The surface of the ribosome assembly RNA-binding protein YhbY that this binder covered consisted mainly of a helix and a neighbouring strand, with a mix of charged side chains, nonpolar patches and exposed backbone. The target came from a Bacillota bacterium, and the binder was a 121-residue nanobody.

Target sequence: MLSSKARSYLRMMGNELEPVVYIGREGVSEAIISQADGVLETRELVKVRLLPDKGLTARAIAEILAGATGADIVQVVGNNFLLFRASVKKPRIELPAD

Starting binder: QVQLVESGGGLVQAGGSLRLSCAASGFTVSDFSPWWYRQAPGKEREWVAAIVLDGDATWYADSVKGRFTISRDNAKNTVYLQMNSLKPEDTAVYYCNVDRNTDDEGRIRYWGQGTQVTVSA

Backbone model:
């Protein structure tokens, strides 16, 4: 579980990230979940962009994808959201201590 | 004291139906996103259905769409999973979970102990 300090640190890192997962008209598919799962394992902190197309909000989509992948929602801003999940095989991001 | 208690599992023949219940105590279920997960022997736990916080949208795994329905009765503080047209591959321990995963408050999750569902051919 991420502390408030860890969340702030991750948001600062995320400001420099480009989206690597895009969610379009089909919403959250099993293919998208598999892609996000793989990218979360390799990068740990992942920015996702929702292409405007449907009635579901970025926040709703973030909840779905985060729940399906076991990730924490770090930030939701406009049509972008930031997910974090520590790598099982090789953790890379060192979070600040509380 | 926070608790989630699943019930309604059992043995059923293929094509049958079961309704799982998940009774919550010590917290208000409507403050959380209810999820159902399942885990078959030797496999990883997988998501099945959810009601998300934002807009109360429902979402289902492709393998259960059209057969399973998640619902919530806030007056009874209870979450349900209606399972119709059951198949042997639906055999698993089913877990109730409530999740509050927000970018401003962090993440809070509570899990039940699980209920066994066995679908015979």
């Amino acid at each position: 579980m991420l502390s408030s300090k860890a969340r702030s640190y991750l948001r600062m890192m995320g400001n420099e990230l480009e989206p690597v997962v895009y969610i379009g008209r089909e919403g959250v598919s099993e293919a998208i979940i598999s892609q996000a799962d793989g990218v979360l394992e390799t990068r740990e902190l992942v920015k996702v962009r929702l292409l405007p197309d449907k009635g579901l909000t970025a926040r709703a989509i973030a909840e779905i994808l985060a729940g399906a992948t076991g990730a924490d929602i770090v930030q939701v801003v406009g049509n972008n959201f930031l997910l974090f999940r520590a790598s099982v095989k090789k953790p890379r991001i060192e979070l600040p201590a509380d | 004291q926070v608790q989630l208690v699943e019930s309604g599992g059992g043995l059923v023949q293929a094509g049958g139906s079961l309704r799982l219940s998940c009774a919550a105590s010590g917290f208000t279920v409507s403050d959380f996103s209810p999820w159902w997960y399942r885990q078959a022997p030797g496999k990883e736990r997988e998501w099945v259905a959810a009601i998300v916080l934002d807009g109360d949208a429902t979402w289902y795994a492709d393998s259960v769409k059209g057969r399973f329905t998640i619902s919530r009765d806030n007056a009874k503080n209870t979450v349900y999973l209606q399972m119709n047209s059951l198949k042997p591959e639906d055999t698993a321990v089913y877990y109730c979970n409530v999740d509050r995963n927000t970018d401003d408050e962090g993440r809070i999750r509570y899990w039940g102990q699980g209920t066994q569902v066995t679908v015979s051919a």

The binder's CDR1 and CDR2 loops and nearby framework lay against the target helix bearing Glu63 and Ile64, while CDR3 followed the target strand from Asp72 to Val76. Numbering is sequential along each chain and follows no antibody scheme.

All structures and outcomes here were computed from models of the interface, not measured. Each mutant was made from the best design so far, the incumbent, and compared with it.

## Mutant 1: p.Arg109Asn

The binder with p.Arg109Asn was predicted to underperform the starting design by a wide margin. Arg109, in the binder's CDR3, had no consistent contact with the target, yet with asparagine there the binder could not be placed reliably. Direct contacts did not explain this, though the arginine may have supported the loop's shape.

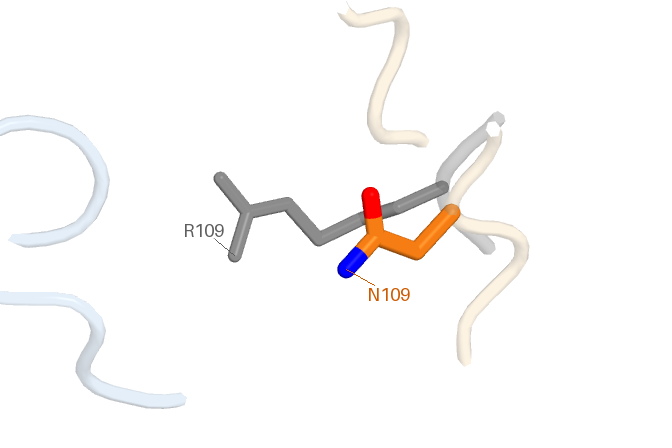
The p.Arg109Asn mutant laid onto the earlier pose, with the old side chain gray and the new one orange; target residues, blue in close-ups, are too distant to be drawn. Here and below, any dashes link polar atoms that lie close in one sampled model; only those that persist from model to model count as bonds in the text.

## Mutant 2: p.Gly106Pro

Once p.Gly106Pro was made, the modelled interaction was strengthened, and this mutant became the incumbent. The CDR3 glycine had grazed target Arg7, and proline also brushed target Leu2 and Ser4. Binder Glu105 gained a backbone hydrogen bond to target Arg7, while binder Trp59 left target Ile33. Proline restricts the backbone, so it may have held the loop in a useful shape.

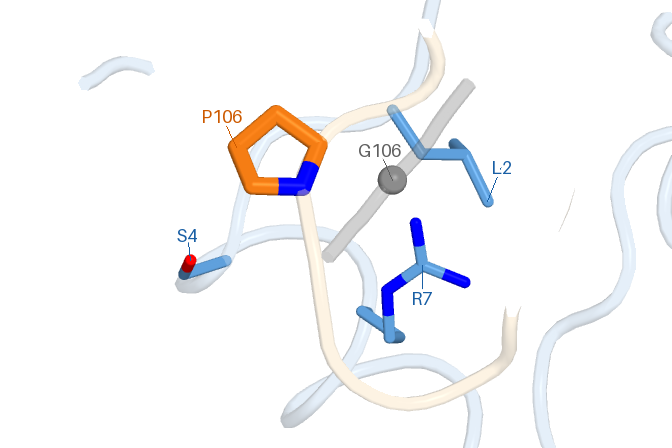
The p.Gly106Pro change with target Leu2, Ser4 and Arg7.

## Mutant 3: p.Asp104Trp

For the binder carrying p.Asp104Trp, predicted association was on par with the incumbent. This CDR3 position traded a glancing contact with target Arg11 for packing against target Arg59. An aromatic ring can lie comfortably along an arginine, but the new contact brought no net benefit, and the change was not kept.

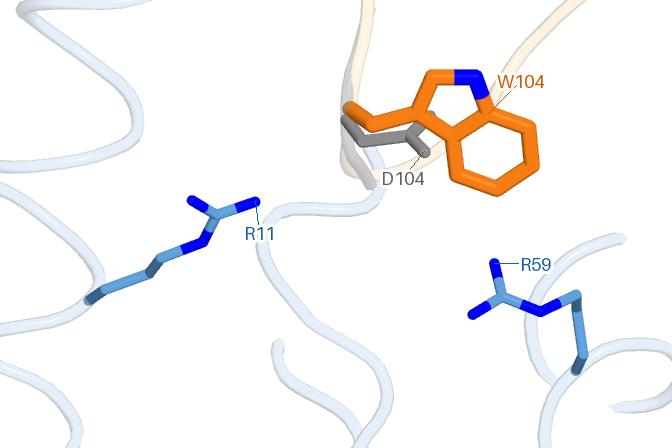
The p.Asp104Trp change with target Arg11 and Arg59.

## Mutant 4: p.Gly55Arg

With p.Gly55Arg, the computed binding outlook was positive, and the change was carried forward. The CDR2 glycine had lacked a stable contact, and arginine only skimmed target Thr57. Elsewhere, binder Trp35 gained packing on target Glu63, binder Trp47 reached target Ile64, and binder Trp59 moved from target Val28 to Ile61. The benefit may therefore have come from how the binder settled on the helix.

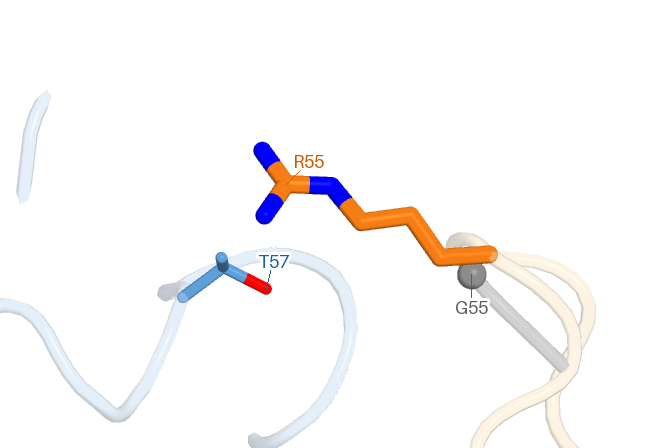
The p.Gly55Arg change beside target Thr57.

## Mutant 5: p.Ser33Thr

The verdict on p.Ser33Thr was a predicted loss. In CDR1, threonine formed a hydrogen bond to target Glu63, which serine had hardly reached. New contacts appeared elsewhere too, but binder Tyr37 lost its hydrogen bond to the backbone of target Gly67, and binder Trp35 and Trp47 lost their recently gained packing. The extra methyl group may have nudged the binder into a poorer fit.

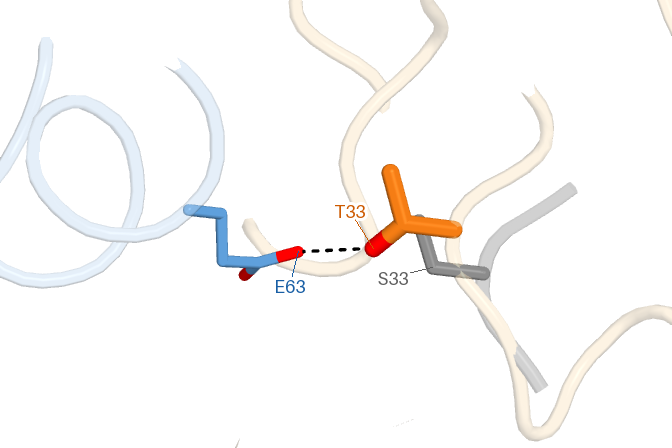
The p.Ser33Thr change beside target Glu63.

## Mutant 6: p.Asp54Asn

The p.Asp54Asn mutant was computed to be strongly detrimental. In CDR2, aspartate had hydrogen-bonded to target Thr57, rested against target Arg59 and Ala60, and made a backbone hydrogen bond to target Glu63. Asparagine held none of these, and neighbouring packing shifted. Since the side chains are similar in size, the likely cause was the loss of negative charge near target Arg59.

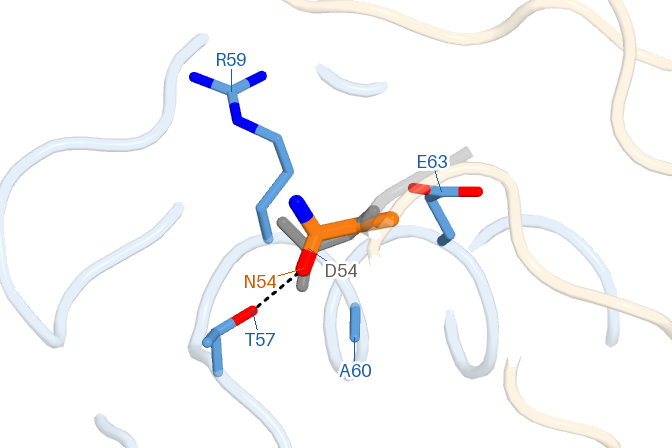
The p.Asp54Asn change with target Thr57, Arg59, Ala60 and Glu63.

## Mutant 7: p.Val52Phe

The binder with p.Val52Phe fell far short of the incumbent in predicted binding. Both side chains at this CDR2 position lay against target Glu63 and Ile64. However, binder Trp35, Trp47 and Asp54 lost their packing on target Glu63, Ile64 and Arg59, respectively. The bulky ring probably kept its own contacts by displacing its neighbours.

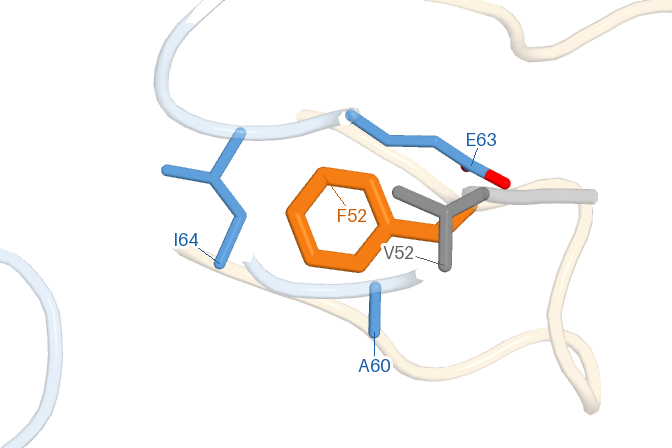
The p.Val52Phe change with target Ala60, Glu63 and Ile64.

## Mutant 8: p.Arg55Tyr

Once p.Arg55Tyr was made, the modelled interaction was severely undermined. Tyrosine lost arginine's light contact with target Thr57, and the packing that binder Trp35, Trp47 and Trp59 had gained in mutant 4 disappeared. Neither glycine nor tyrosine supported that arrangement, suggesting that arginine's charge or flexible reach mattered more than bulk.

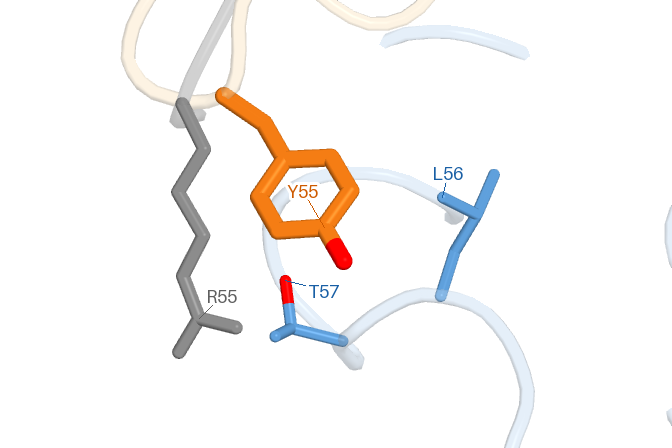
The p.Arg55Tyr change with target Leu56 and Thr57.

## Mutant 9: p.Asp103Trp

For the binder carrying p.Asp103Trp, predicted association was heavily disfavored relative to the incumbent. The CDR3 aspartate had formed a salt bridge with target Arg59 and hydrogen bonds involving backbone atoms with target Arg11 and Val76. Tryptophan spread over target Arg59 and the strand from Ile73 to Val76 but made none of those bonds, and binder Glu105 lost its bond to target Arg7. Broader packing apparently could not replace well-matched polar interactions.

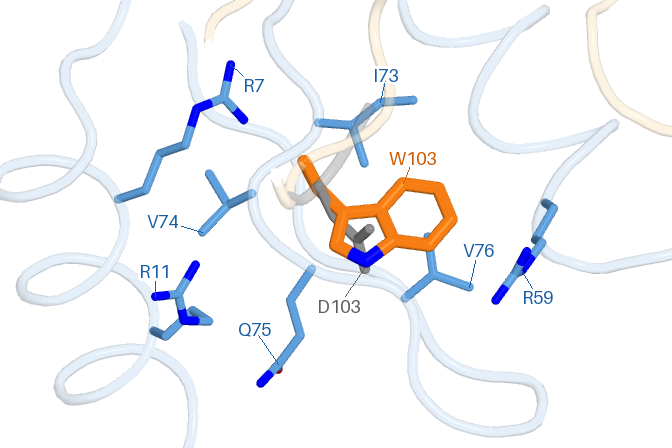
The p.Asp103Trp change with target Arg7, Arg11, Arg59 and Ile73 through Val76.

## Mutant 10: p.Trp59Val

The computed binding outlook for p.Trp59Val was positive, making this the new incumbent. The CDR2 tryptophan had lain against target Leu56, Ile61 and Ile64, of which valine kept only Ile64. Binder Val52 also lost its packing on that residue. These reduced contacts did not explain the gain, although a smaller side chain may have been easier to accommodate.

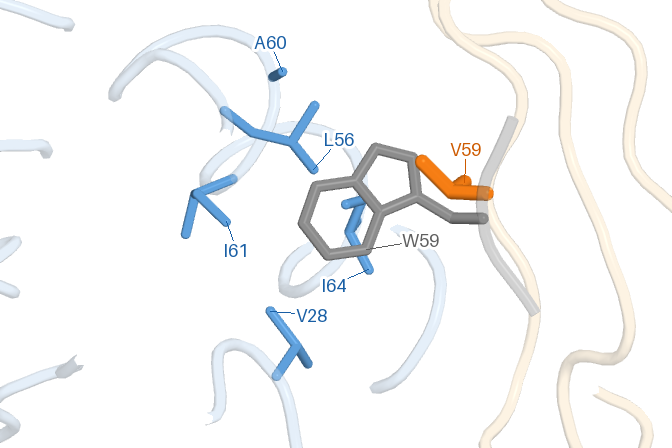
The p.Trp59Val change with target Val28, Leu56, Ala60, Ile61 and Ile64.

## Mutant 11: p.Ser33Thr with Val59

Tried on the new incumbent, p.Ser33Thr gave a large predicted loss. Threonine again turned a faint contact with target Glu63 into a hydrogen bond. This time binder Tyr37 lost packing on target Gly67, and binder Asp54 lost both its packing on target Arg59 and its backbone bond to target Glu63. In both backgrounds, the added bond seemed to cost more than it gave.

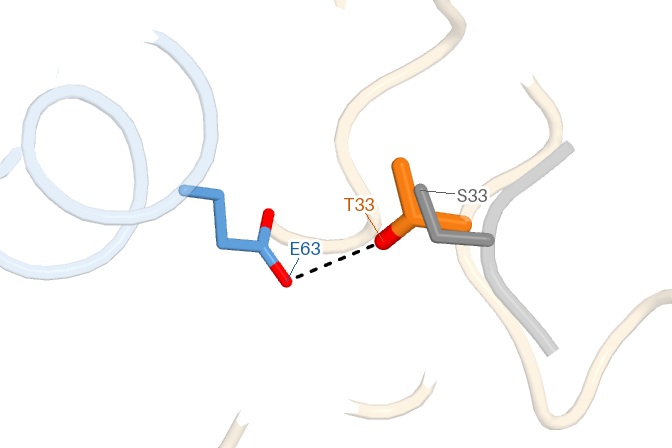
The p.Ser33Thr change beside target Glu63.

## Mutant 12: p.Val52Thr

The p.Val52Thr mutant was computed to be inconsequential, and valine stayed. Threonine kept the packing on target Glu63 and added target Ala60, while binder Arg55 settled against target Thr57. Threonine has nearly the shape of valine, so, set beside the phenylalanine result, this suggested that size mattered more here than polarity.

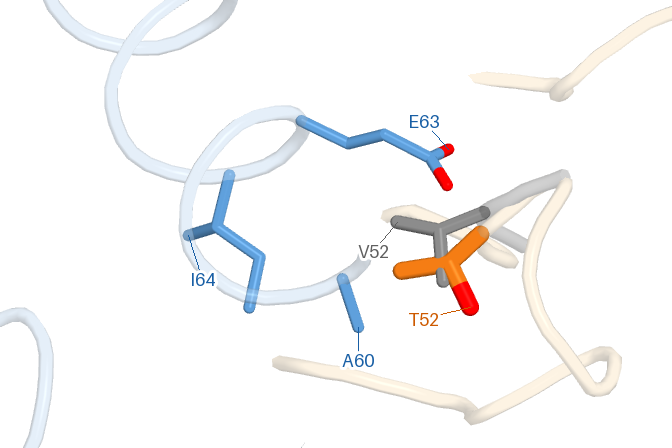
The p.Val52Thr change with target Ala60, Glu63 and Ile64.

## Mutant 13: p.Asp54Glu

The binder with p.Asp54Glu matched the incumbent in predicted binding and did not replace it. Glutamate retained aspartate's contacts with target Thr57, Arg59, Ala60 and Glu63, adding some packing on Thr57. The site appeared to tolerate a longer side chain that preserved the negative charge.

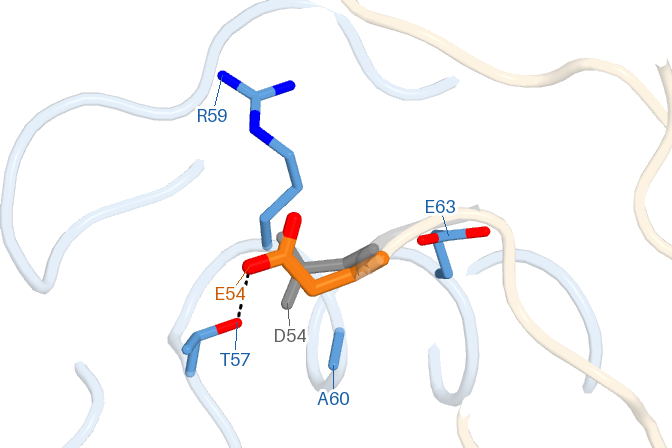
The p.Asp54Glu change with target Thr57, Arg59, Ala60 and Glu63.

## Mutant 14: p.Glu105Gly

Once p.Glu105Gly was made, the modelled interaction was preserved at the incumbent's level. This CDR3 residue bonded to target Arg7 through its backbone, which glycine could also do, so the side chain seemed dispensable. Binder Glu46 no longer sat near the like-charged target Glu30, but no net gain followed, and the change was not kept.

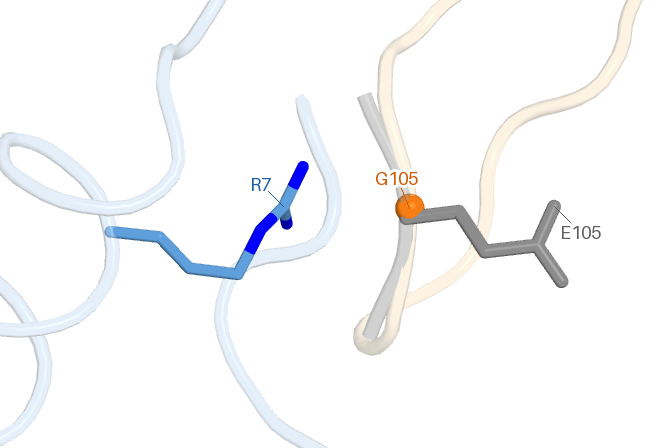
The p.Glu105Gly change beside target Arg7.

## Mutant 15: p.Trp35Asn

For the binder carrying p.Trp35Asn, predicted association was strongly disfavored. The CDR1 tryptophan had covered target Glu63, Ile64 and Gly67, whereas asparagine made no lasting contact. Glycine leaves an open patch on a helix that a broad ring can cover, and a short polar side chain probably could not fill that space.

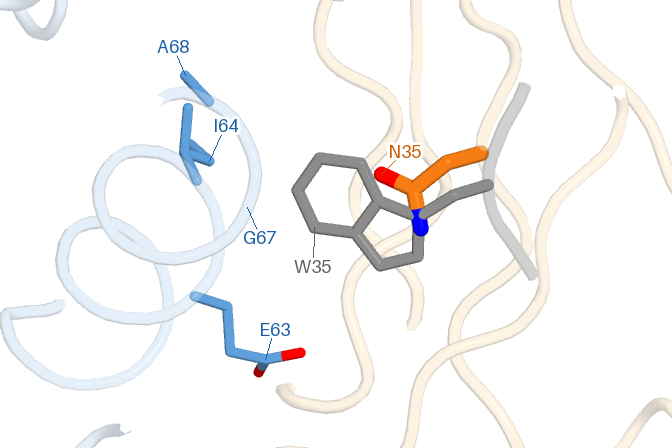
The p.Trp35Asn change with target Glu63, Ile64, Gly67 and Ala68.

## Mutant 16: p.Asp54Asn with Val59

In this background, the computed binding outlook for p.Asp54Asn was negative, though less severely than before. Asparagine now kept aspartate's contacts with target Thr57, Arg59, Ala60 and Glu63, while binder Tyr37 lost packing on target Gly67. A loss despite intact local contacts, together with the tolerance of glutamate, again pointed to charge.

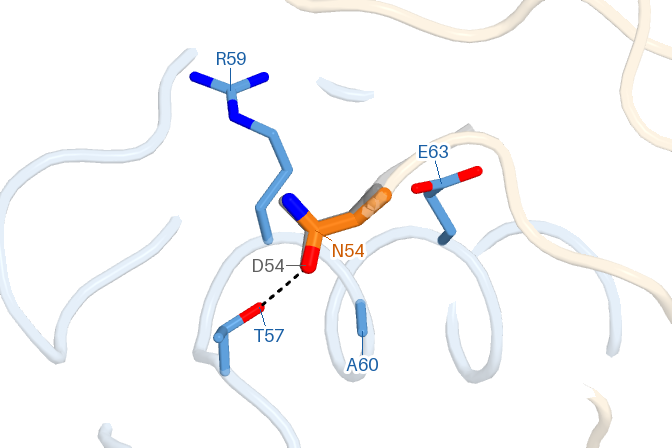
The p.Asp54Asn change with target Thr57, Arg59, Ala60 and Glu63.

## Mutant 17: p.Asn101Trp

The verdict on p.Asn101Trp was a large predicted loss. The CDR3 asparagine had hydrogen-bonded to the backbone of target Ala71 and Ile73. Tryptophan kept the Ile73 bond and reached target Arg59, Gln75 and Val76, but gave up Ala71. Binder Trp47 and Val52 also lost packing on target Ile64 and Glu63, respectively, suggesting that bulk at the strand disturbed the fit at the helix.

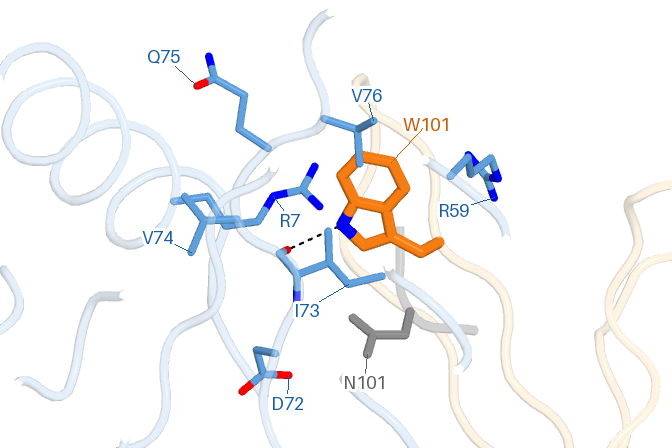
The p.Asn101Trp change with target Arg7, Arg59 and Asp72 through Val76.

## Mutant 18: p.Asp104Thr

The p.Asp104Thr mutant made no appreciable difference to predicted binding and was set aside. Threonine, like aspartate, only brushed target Arg7 and Arg11. With tryptophan also tolerated earlier, this binder position seemed to demand little in size or charge.

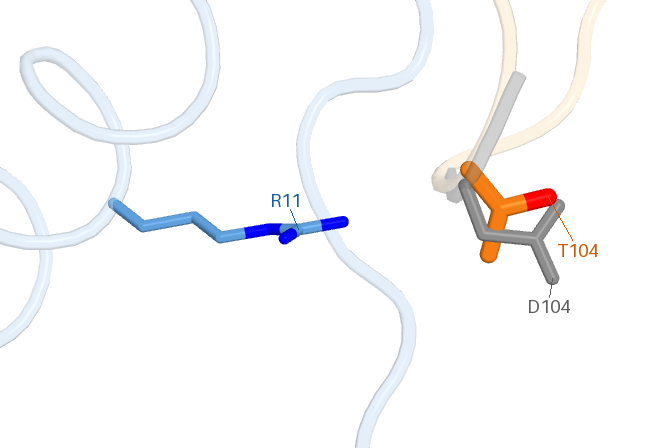
The p.Asp104Thr change beside target Arg11.

## Mutant 19: p.Asp103Leu

The binder with p.Asp103Leu was predicted to underperform the incumbent. Leucine kept the backbone bond to target Arg11 and lay against target Arg59, Ile73 and Val76, but lost the salt bridge to Arg59 and the hydrogen bond to Val76. Binder Asn101 also lost its bonds to target Ala71 and Ile73. As with tryptophan, hydrophobic contact seemed a poor substitute for the carboxylate.

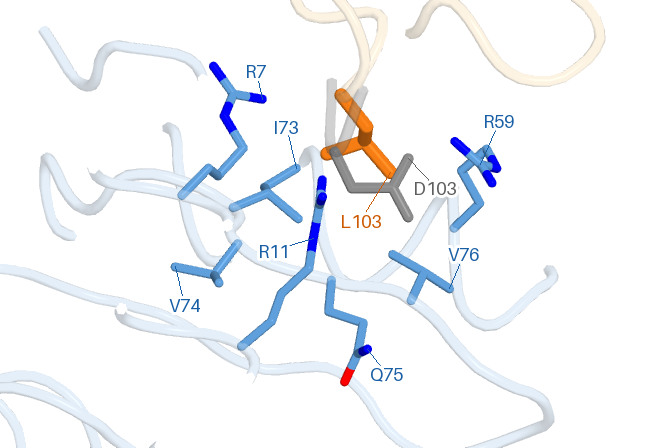
The p.Asp103Leu change with target Arg7, Arg11, Arg59 and Ile73 through Val76.

## The final design and what the predictions favor

The best design was mutant 10, which combined p.Gly106Pro, p.Gly55Arg and p.Trp59Val. It was predicted to bind far better than the starting design, with a confidently modelled interface.

Final binder: QVQLVESGGGLVQAGGSLRLSCAASGFTVSDFSPWWYRQAPGKEREWVAAIVLDRDATVYADSVKGRFTISRDNAKNTVYLQMNSLKPEDTAVYYCNVDRNTDDEPRIRYWGQGTQVTVSA

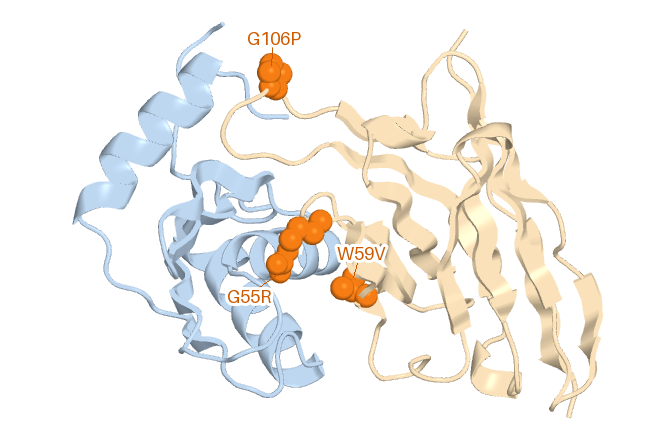
The final complex, with the target pale blue, the binder pale orange and the side chains that differ from the start as orange spheres.

Against the target helix, the predictions favor a broad aromatic side chain at binder position 35, a compact one such as valine or threonine at 52, and an acid at 54 near target Arg59. Arginine was preferred at binder position 55, and valine over tryptophan at 59. Binder Tyr37 and Trp47 added framework contacts but were never varied.

Along the target strand, the predictions favor small polar side chains that bond to exposed backbone: binder Asn101, and binder Asp103, which also paired with target Arg59. Binder Arg107, also never varied, formed a salt bridge with target Asp72. In the same binder loop, proline at 106 and arginine at 109 appeared worth keeping despite little or no direct contact, while positions 104 and 105 tolerated the changes tried.

The predictions argue against bulky rings at binder positions 52, 55, 101 and 103, removing the charge at 54 or 103, and threonine at 33. Several of these changes added local contacts while disrupting others, so a new contact is best judged by what happens across the whole interface.